# Fitting a helical minibinder to a Gluconobacter thioredoxin domain-containing protein

The starting design was a 63-residue minibinder that laid two helices against its target, a thioredoxin domain-containing protein from Gluconobacter. All structures and binding effects described here came from a predictive model, not from experiments.

Target sequence: MSSGLLSRRSVVFGTVGLAVAVGYGASKLAGTGVRRGMPIDRLMPGKAVSGPVGFGLSGPGGVRYALASRRGVPFLLHVWATWCPPCRHELPGLAAFMKTWGPDCPVVPVAVSSGSPEEIHAFLERNEVAGLPVWAVAGEDLKAWCGNRALAIPVTFLIDGAGCIRATAAGSLDWAAPGAPAALRRVLAATSA

Starting binder: SLEDEIEEIIHNIRSLISLNTQFIEDLIAGKQSEKDAKEFRKQVMANTEEIMELTIELIEKLQ

Computed backbone of the complex, before any changes:
Amino acid sequence: MSSGLLSRRSVVFGTVGLAVAVGYGASKLAGTGVRRGMPIDRLMPGKAVSGPVGFGLSGPGGVRYALASRRGVPFLLHVWATWCPPCRHELPGLAAFMKTWGPDCPVVPVAVSSGSPEEIHAFLERNEVAGLPVWAVAGEDLKAWCGNRALAIPVTFLIDGAGCIRATAAGSLDWAAPGAPAALRRVLAATSA
Amino acid sequence: SLEDEIEEIIHNIRSLISLNTQFIEDLIAGKQSEKDAKEFRKQVMANTEEIMELTIELIEKLQ
């Protein structure tokens, strides 16, 4: 690829067009009735790229949960919404993953722009998603933490013991993959080092 | 490594395109509320902007 004879604008448009065409074709070939997320080891930690997460979450019955309380413990922050179709396709696999892991599961799912915790709970019941904890995050808190950029959803953040982002996976993860628990254990071990 | 950085960018672009495809398919099907449709359109626009930024970053790393 020769870059010396093409304008930067022409190269950008050509590359975007190719990437869109390749991505669309691959999506159609892979999307024949089953949508798989990315492997969890996409979350292997890199350099810290945020300030510490510390906003609170709201649960049913007025329950509050402060993410700052997780200092010293790496975890996944998984942002979803009730209106988000790729999020909804992912939820049964995520719920099953969390059930298999048990009560110490390091995944914290949080719903954004999805109404009250009671509305989120009702949504999960209607859609027969059992075992997913109900946490709501205020959109303004999430936005303030992310620096006002629009946030792709679903998205999963690897949060280290200092509360900082060490990896980000935009889009769904394959929670149902046979190696998914082992992959998350490797990711967490790498983050705690 | 530079190769790991390039692979990461490509994977992120693919994920964002997959998200946009899903939102667009649902917008075409038209079964969602207008409030939800507004959220879908916001996601598509945000993902498209991020794809453009990642593509620029990719081009710079290939030079």

On the binder's first helix, Leu19, Gln22, Phe23 and Asp26 gathered around the target's Pro85 and Pro86, while Glu25 formed a salt bridge with target Arg35. On the second helix, Asp36, Glu39, Phe40 and Gln43 surrounded target Trp83, and Gln43 also hydrogen-bonded to the target backbone at Leu151 and Ile153.

Each variant was built on the best design so far, called the baseline, and compared with it. Every change was made in the binder.

## The proline pair and neighboring loops

Phe23Trp enlarged the ring that rested on target Pro85 and Pro86. The variant ranked worse than the start, and the model could not place it reliably. The double ring may have been too bulky for the site.

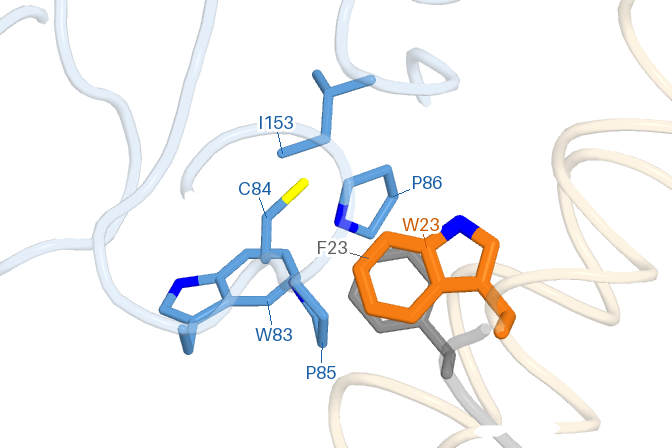
Phe23Trp near target Trp83, Pro85, Pro86 and Ile153, with the old side chain gray, the new one orange and target residues blue. The close-ups each come from a single predicted structure, whose polar contacts are dashed; only those that persist from model to model count as bonds in the text.

Leu19Ile and Glu25Gln came together, altering a leucine that lay against target Pro86 and Gly171 and the glutamate paired with target Arg35. The result was a large predicted loss, with no dependable pose. Moving the branch point at position 19 could have spoiled the fit, and glutamine cannot form a salt bridge, but this variant did not separate the two effects.

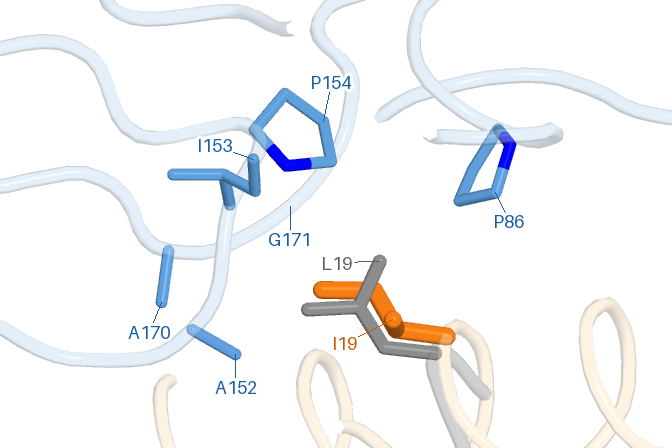
Leu19Ile beside target Pro86, Ile153, Pro154 and Gly171.

Ala46Lys put a long, charged side chain where alanine had only grazed target Ala150. By the model, this variant was far less likely to bind, and its placement was uncertain. Perhaps there was too little room for lysine beside that loop.

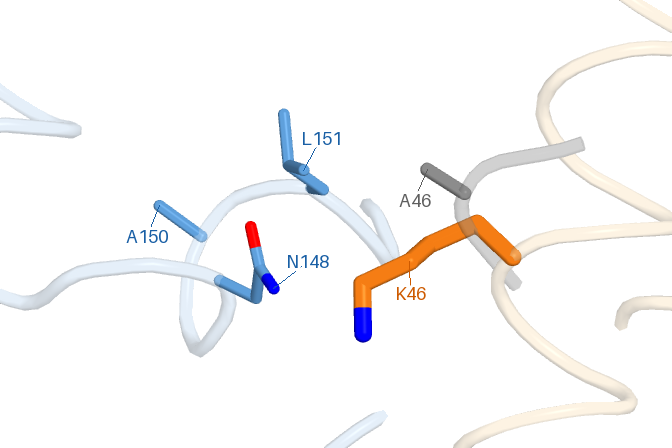
Ala46Lys next to target Asn148, Ala150 and Leu151.

Phe23Tyr added a hydroxyl to the ring lying on target Pro85 and Pro86. It ranked far better and became the baseline. Tyrosine kept both proline contacts, reached target Trp83 and hydrogen-bonded to the backbone of target Ile153. Elsewhere, binder Gln43 gained contact with target Ala152, while binder Ser15 lost its hydrogen bond to the backbone of target Ala170. The likely advantage was that tyrosine preserved the flat aromatic face that suits proline rings while offering a polar partner to the target's main chain.

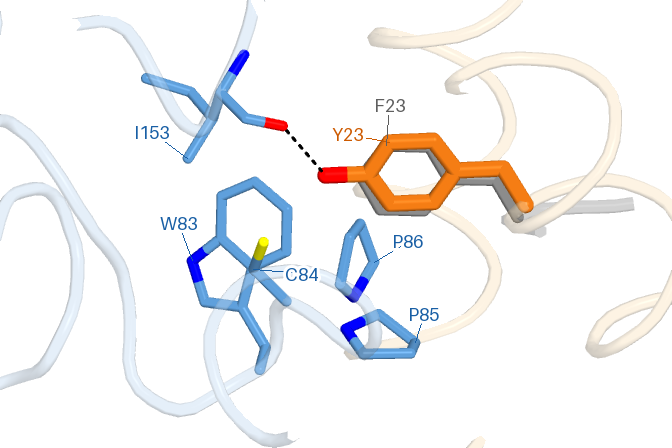
Phe23Tyr among target Trp83, Cys84, Pro85, Pro86 and Ile153.

## The middle of the first helix

Ser15Asn lengthened a residue that now only brushed target Met38 and Ala170. The change was expected to hurt badly. Asparagine did settle against Met38, so the contacts did not explain the loss. One possibility is that its amide was shielded from water without finding a hydrogen-bond partner.

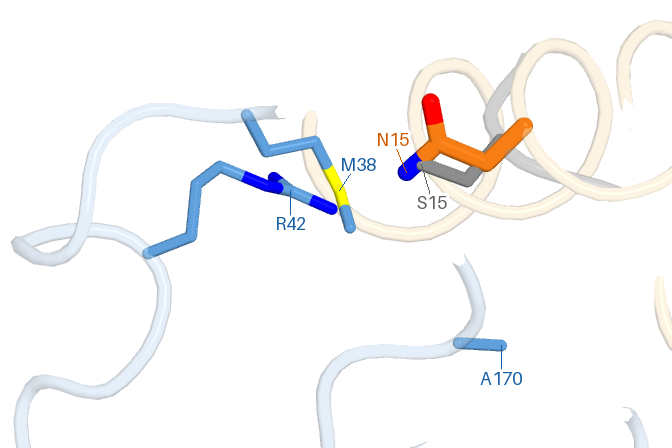
Ser15Asn with target Met38, Arg42 and Ala170.

Leu19Gln replaced the leucine on target Pro86 and Gly171 with a polar residue of similar size. It ranked far worse, and no trustworthy pose emerged. Proline and glycine have no polar side chains to offer an amide, so this patch probably favored a hydrophobic partner.

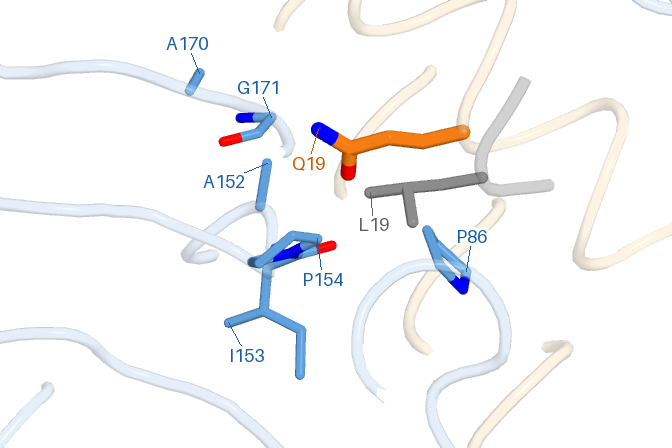
Leu19Gln facing target Pro86, Ile153, Pro154 and Gly171.

## The later turns of the second helix

Asn47Val changed a residue lying against target Ala152. The predicted loss was large. Valine still met Ala152, but binder Tyr23 and Asp36 both lost contact with target Trp83. A side chain that branches so near the backbone may have nudged the helices enough to loosen that distant packing.

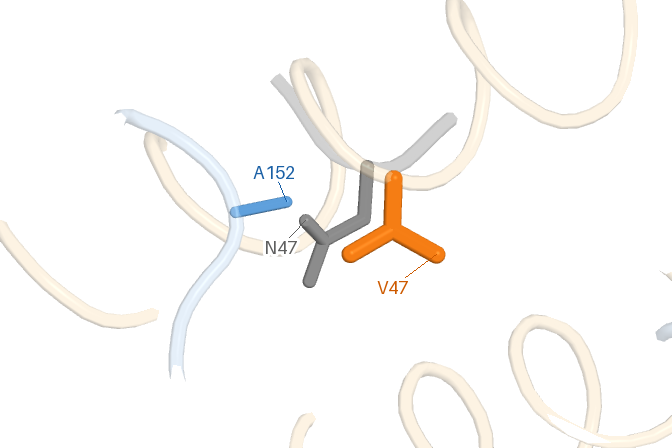
Asn47Val beside target Ala152.

Ile51Leu was paired with Glu53Phe. The isoleucine had no consistent target contact, and the glutamate just reached target Arg149. Together they ranked worse. Leu51 stayed off the target, Phe53 only skimmed Arg149, and binder Ile17 lost its contact with target Val20. The new ring apparently found little to cover, though either change could have caused the loss.

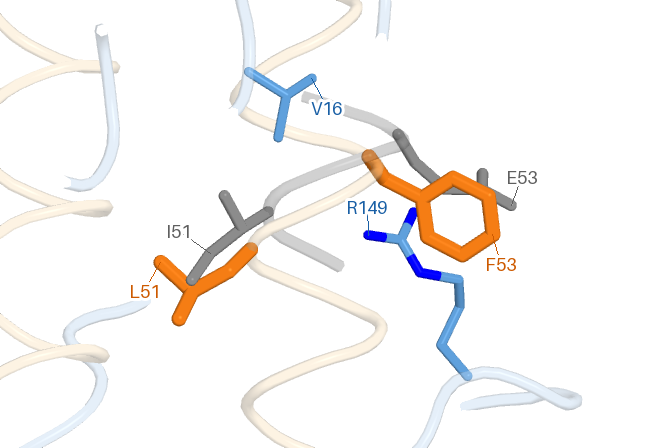
Glu53Phe and Ile51Leu, with target Val16 and Arg149.

Ile59Phe altered a residue that had touched target Val12 in the starting design but had no lasting contact in this baseline. The ranking hardly moved, and the change was not kept. Phenylalanine found no steady partner either, suggesting that this position contributed little.

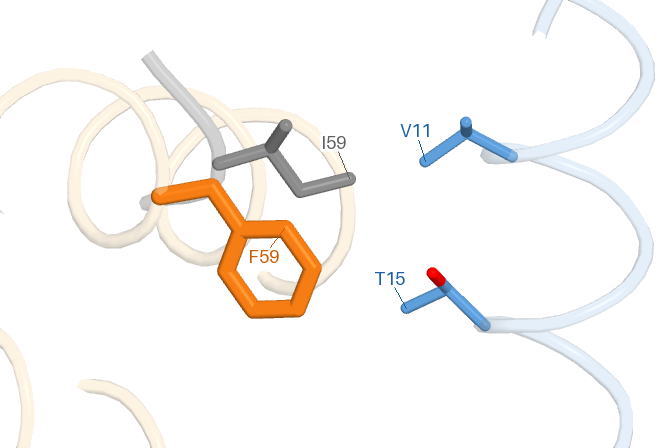
Ile59Phe near target Val11 and Thr15.

## Around target Arg35

Glu25Leu removed the charge that paired with target Arg35. By the model, the variant was about as likely to bind as the baseline, which stayed in place. Leucine made no stable target contact, so the salt bridge seemed dispensable, as ion pairs exposed to water often are. That hinted that Leu19Ile had been the costlier half of the earlier pair with Glu25Gln.

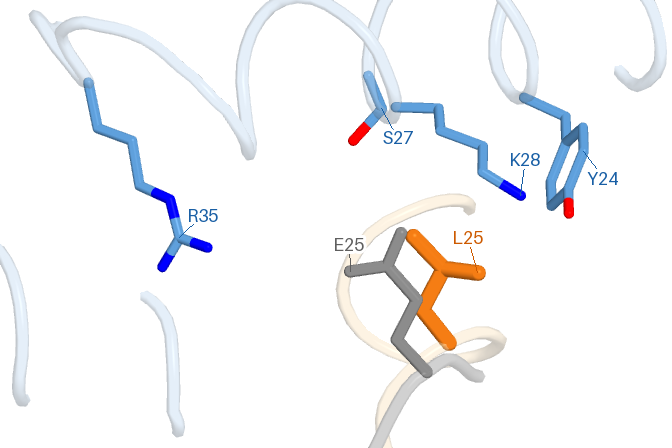
Glu25Leu with target Tyr24, Ser27, Lys28 and Arg35.

Ser15Val and Gln22Glu changed two residues with only faint contacts in this baseline, the serine with target Met38 and Ala170 and the glutamine with target Pro86. The combination was expected to hurt. Even so, Val15 packed against Ala170, Glu22 packed against Pro86, and binder His11 gained contact with Met38 and a hydrogen bond to target Arg42. Binder Ile17 came away from target Val20. Holding a charge against a nonpolar proline might have outweighed the gains, but the contacts gave no clear answer.

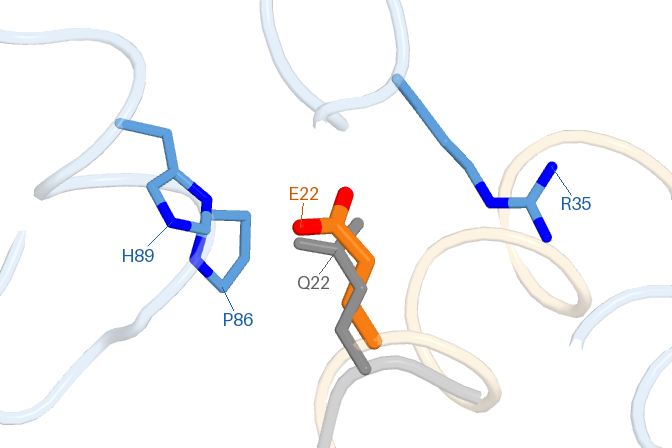
Gln22Glu near target Arg35, Pro86 and His89.

## Target Trp83 and the adjoining prolines

Phe40Gln exchanged the ring on target Trp83 and Pro85 for an amide. This was a predicted gain, and it joined Tyr23 in the baseline. Glutamine retained both contacts and added a hydrogen bond to the Trp83 backbone. Binder Tyr23 now reached target Cys84, binder Asp26 formed a salt bridge with target Arg88, and binder Ile10 met target Thr15, although binder Gln43 lost target Ala152. The slimmer side chain probably allowed a closer fit while satisfying a backbone group that phenylalanine could not.

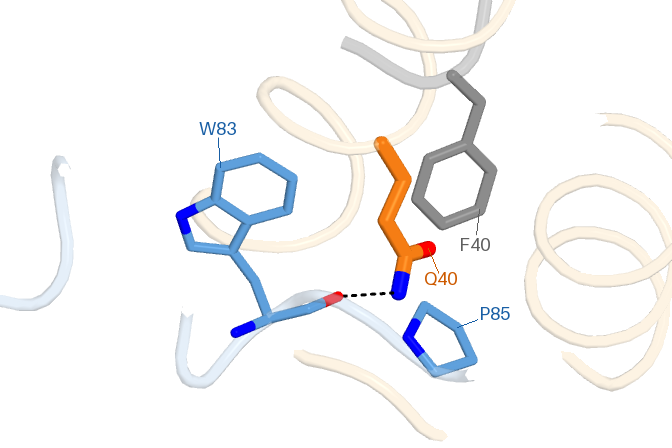
Phe40Gln against target Trp83 and Pro85.

Tyr23Met replaced the residue that spanned target Trp83 through Pro86 and bonded to the backbone of target Ile153. It ranked far worse, and the model settled on no convincing arrangement. Methionine is hydrophobic but has neither ring nor hydroxyl. Taken with the phenylalanine and tryptophan results, this suggested that the site rewarded both tyrosine's shape and the position of its polar tip.

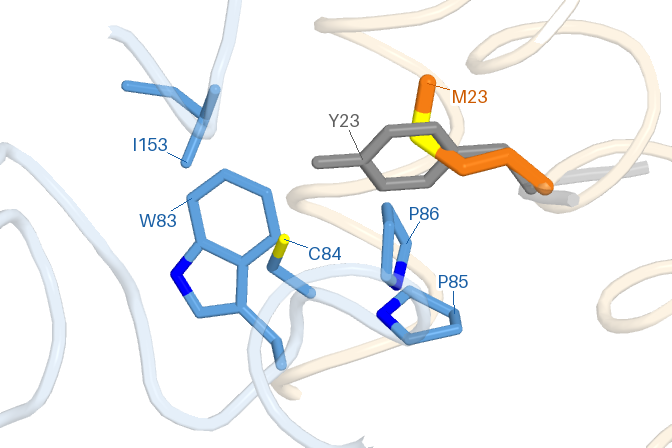
Tyr23Met laid onto the earlier design's pose, with target Trp83, Cys84, Pro85, Pro86 and Ile153.

Leu19Val shortened the side chain on target Pro86 and Gly171, and the accompanying Thr21Glu changed a residue that by then had no regular target contact. The model judged this variant less likely to bind. The pose shifted, leaving Val19 in only glancing contact with target Pro86, Ile153, Pro154 and Gly171, and Glu21 just reaching target Gly23, Tyr24 and Ser27. Binder Ser15 and Gln22 gained hydrogen bonds, but Ile10, Gln40 and Leu62 each lost some packing. Valine was plausibly too short for the space, though the glutamate may have contributed.

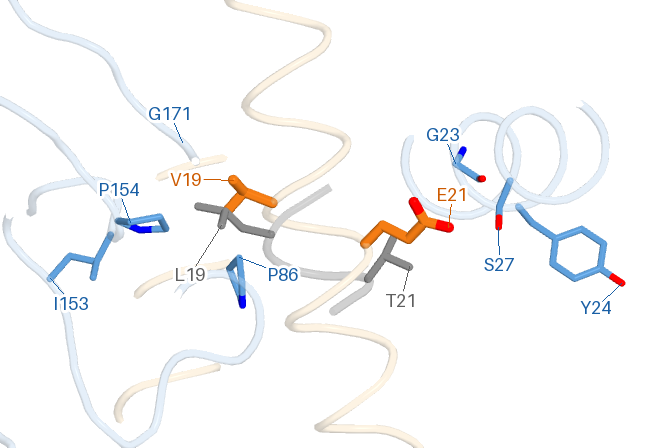
Leu19Val and Thr21Glu, with target Tyr24, Ser27, Pro86, Ile153 and Gly171.

Glu39Trp and Ala46Tyr introduced large aromatics where glutamate had lain on target Trp83 and alanine had grazed target Ala150. A large predicted loss followed. In a shifted pose, Trp39 covered target Trp83 and Pro85, while Tyr46 scarcely reached target Leu151. Binder Asp4 and Asp36 found salt bridges with target Lys47 and Arg88, respectively, but binder Glu8 and His11 both let go of target Arg42. The added bulk may have levered the binder into a poorer position.

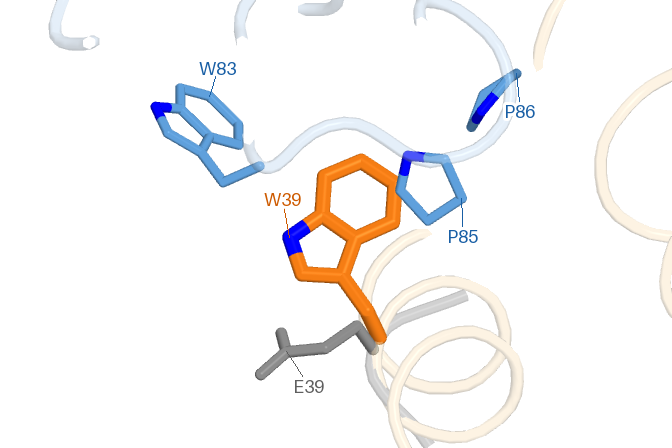
Glu39Trp near target Trp83, Pro85 and Pro86, with the old binder laid onto the new pose.

## The flanks of the interface

Leu62Trp enlarged a residue near the binder's C-terminus that touched target Arg8 and Val12. It was predicted to be roughly neutral and was not carried forward. Tryptophan held no steady contact, and binder Ile10 lost target Thr15, so these contacts near the target's N-terminus probably mattered little.

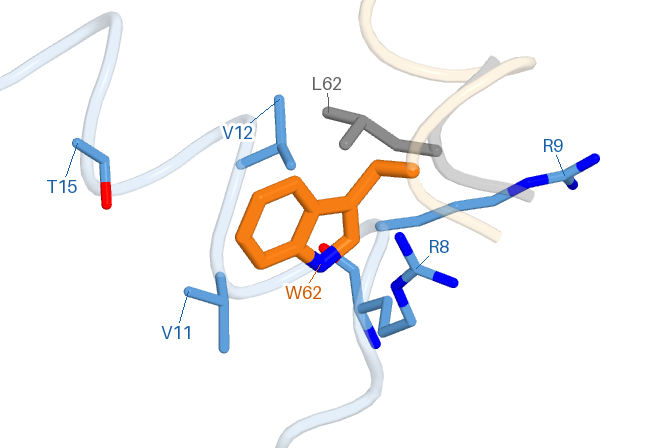
Leu62Trp beside target Arg8, Val12 and Thr15.

Gln22Phe put a ring where glutamine now packed against target Arg35 and Pro86. The variant ranked about level with the baseline, so glutamine stayed. Phenylalanine kept those partners and added target Pro85 and His89, while binder Gln43 regained target Ala152. There seemed to be room for a ring, but the contacts did not explain why the extra packing brought no benefit.

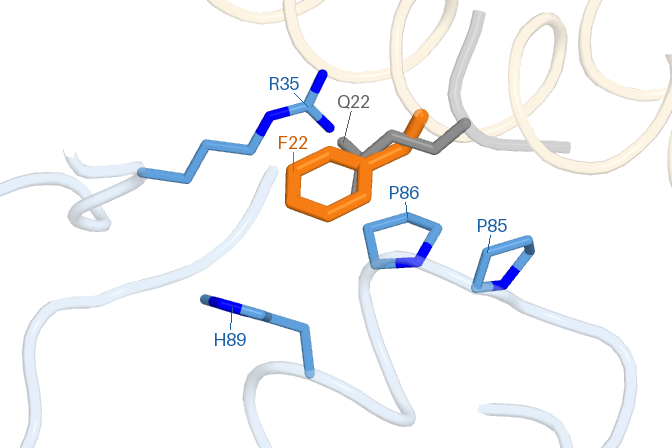
Gln22Phe among target Arg35, Pro85, Pro86 and His89.

Ser15Val was tried again, this time with Glu50Asn. The serine had lightly touched target Met38 and Ala170, and the glutamate had just reached target Arg149. The pair was expected to help, and both changes entered the baseline. Val15 packed against Ala170, and Asn50 hydrogen-bonded to the backbone of target Ala150. The pose shifted, bringing binder Ile17 onto target Gly23 and binder Ser18 onto target Val34. In exchange, binder Ile10 and Gln40 left target Thr15 and Pro85, respectively, and binder Gln43 lost its hydrogen bond to target Ile153.

Turning marginal contacts into definite ones probably accounted for the gain. Neither change was tested alone, however, and Val15 had also appeared in a variant that ranked worse, so the credit belonged to the pair.

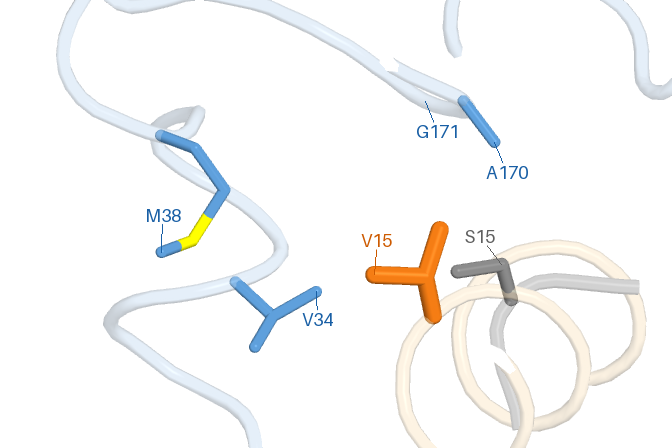
Ser15Val with target Val34, Met38, Ala170 and Gly171.

## The interface as a whole

The best design carried Ser15Val, Phe23Tyr, Phe40Gln and Glu50Asn. It ranked far better than the start, and its interface was predicted with confidence.

Final binder: SLEDEIEEIIHNIRVLISLNTQYIEDLIAGKQSEKDAKEQRKQVMANTENIMELTIELIEKLQ

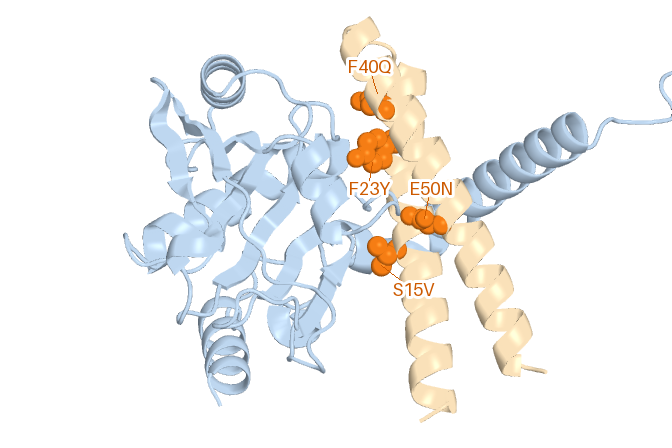
The whole final complex, with the target pale blue, the binder pale orange and side chains that differ from the start shown as orange spheres.

The predictions favored a binder that covered the target's Trp83 to Pro86 stretch while hydrogen-bonding to nearby backbone. Tyrosine at binder position 23 was the clearest case, with its ring on the prolines and its hydroxyl available to target Ile153. Binder amides followed the same pattern: Gln40, Gln43 and Asn50 bonded to the target backbone at Trp83, Leu151 and Ala150, respectively, although Gln43 was never varied.

The model also preferred leucine at binder position 19, against target Pro86 and Gly171, along with a small alanine at 46 and asparagine over valine at 47. Valine at 15 was favored in combination with Asn50. Positions 22, 25, 59 and 62 tolerated the single changes tried, with no predicted gain.

The predictions argued against tryptophan or methionine at 23, polar or beta-branched residues at 19, asparagine at 15 and bulk at 46, though some of that evidence came from paired changes. Extra contact alone was a poor guide. For this target, the model favored side chains that fit the available space and brought a polar group to its exposed backbone.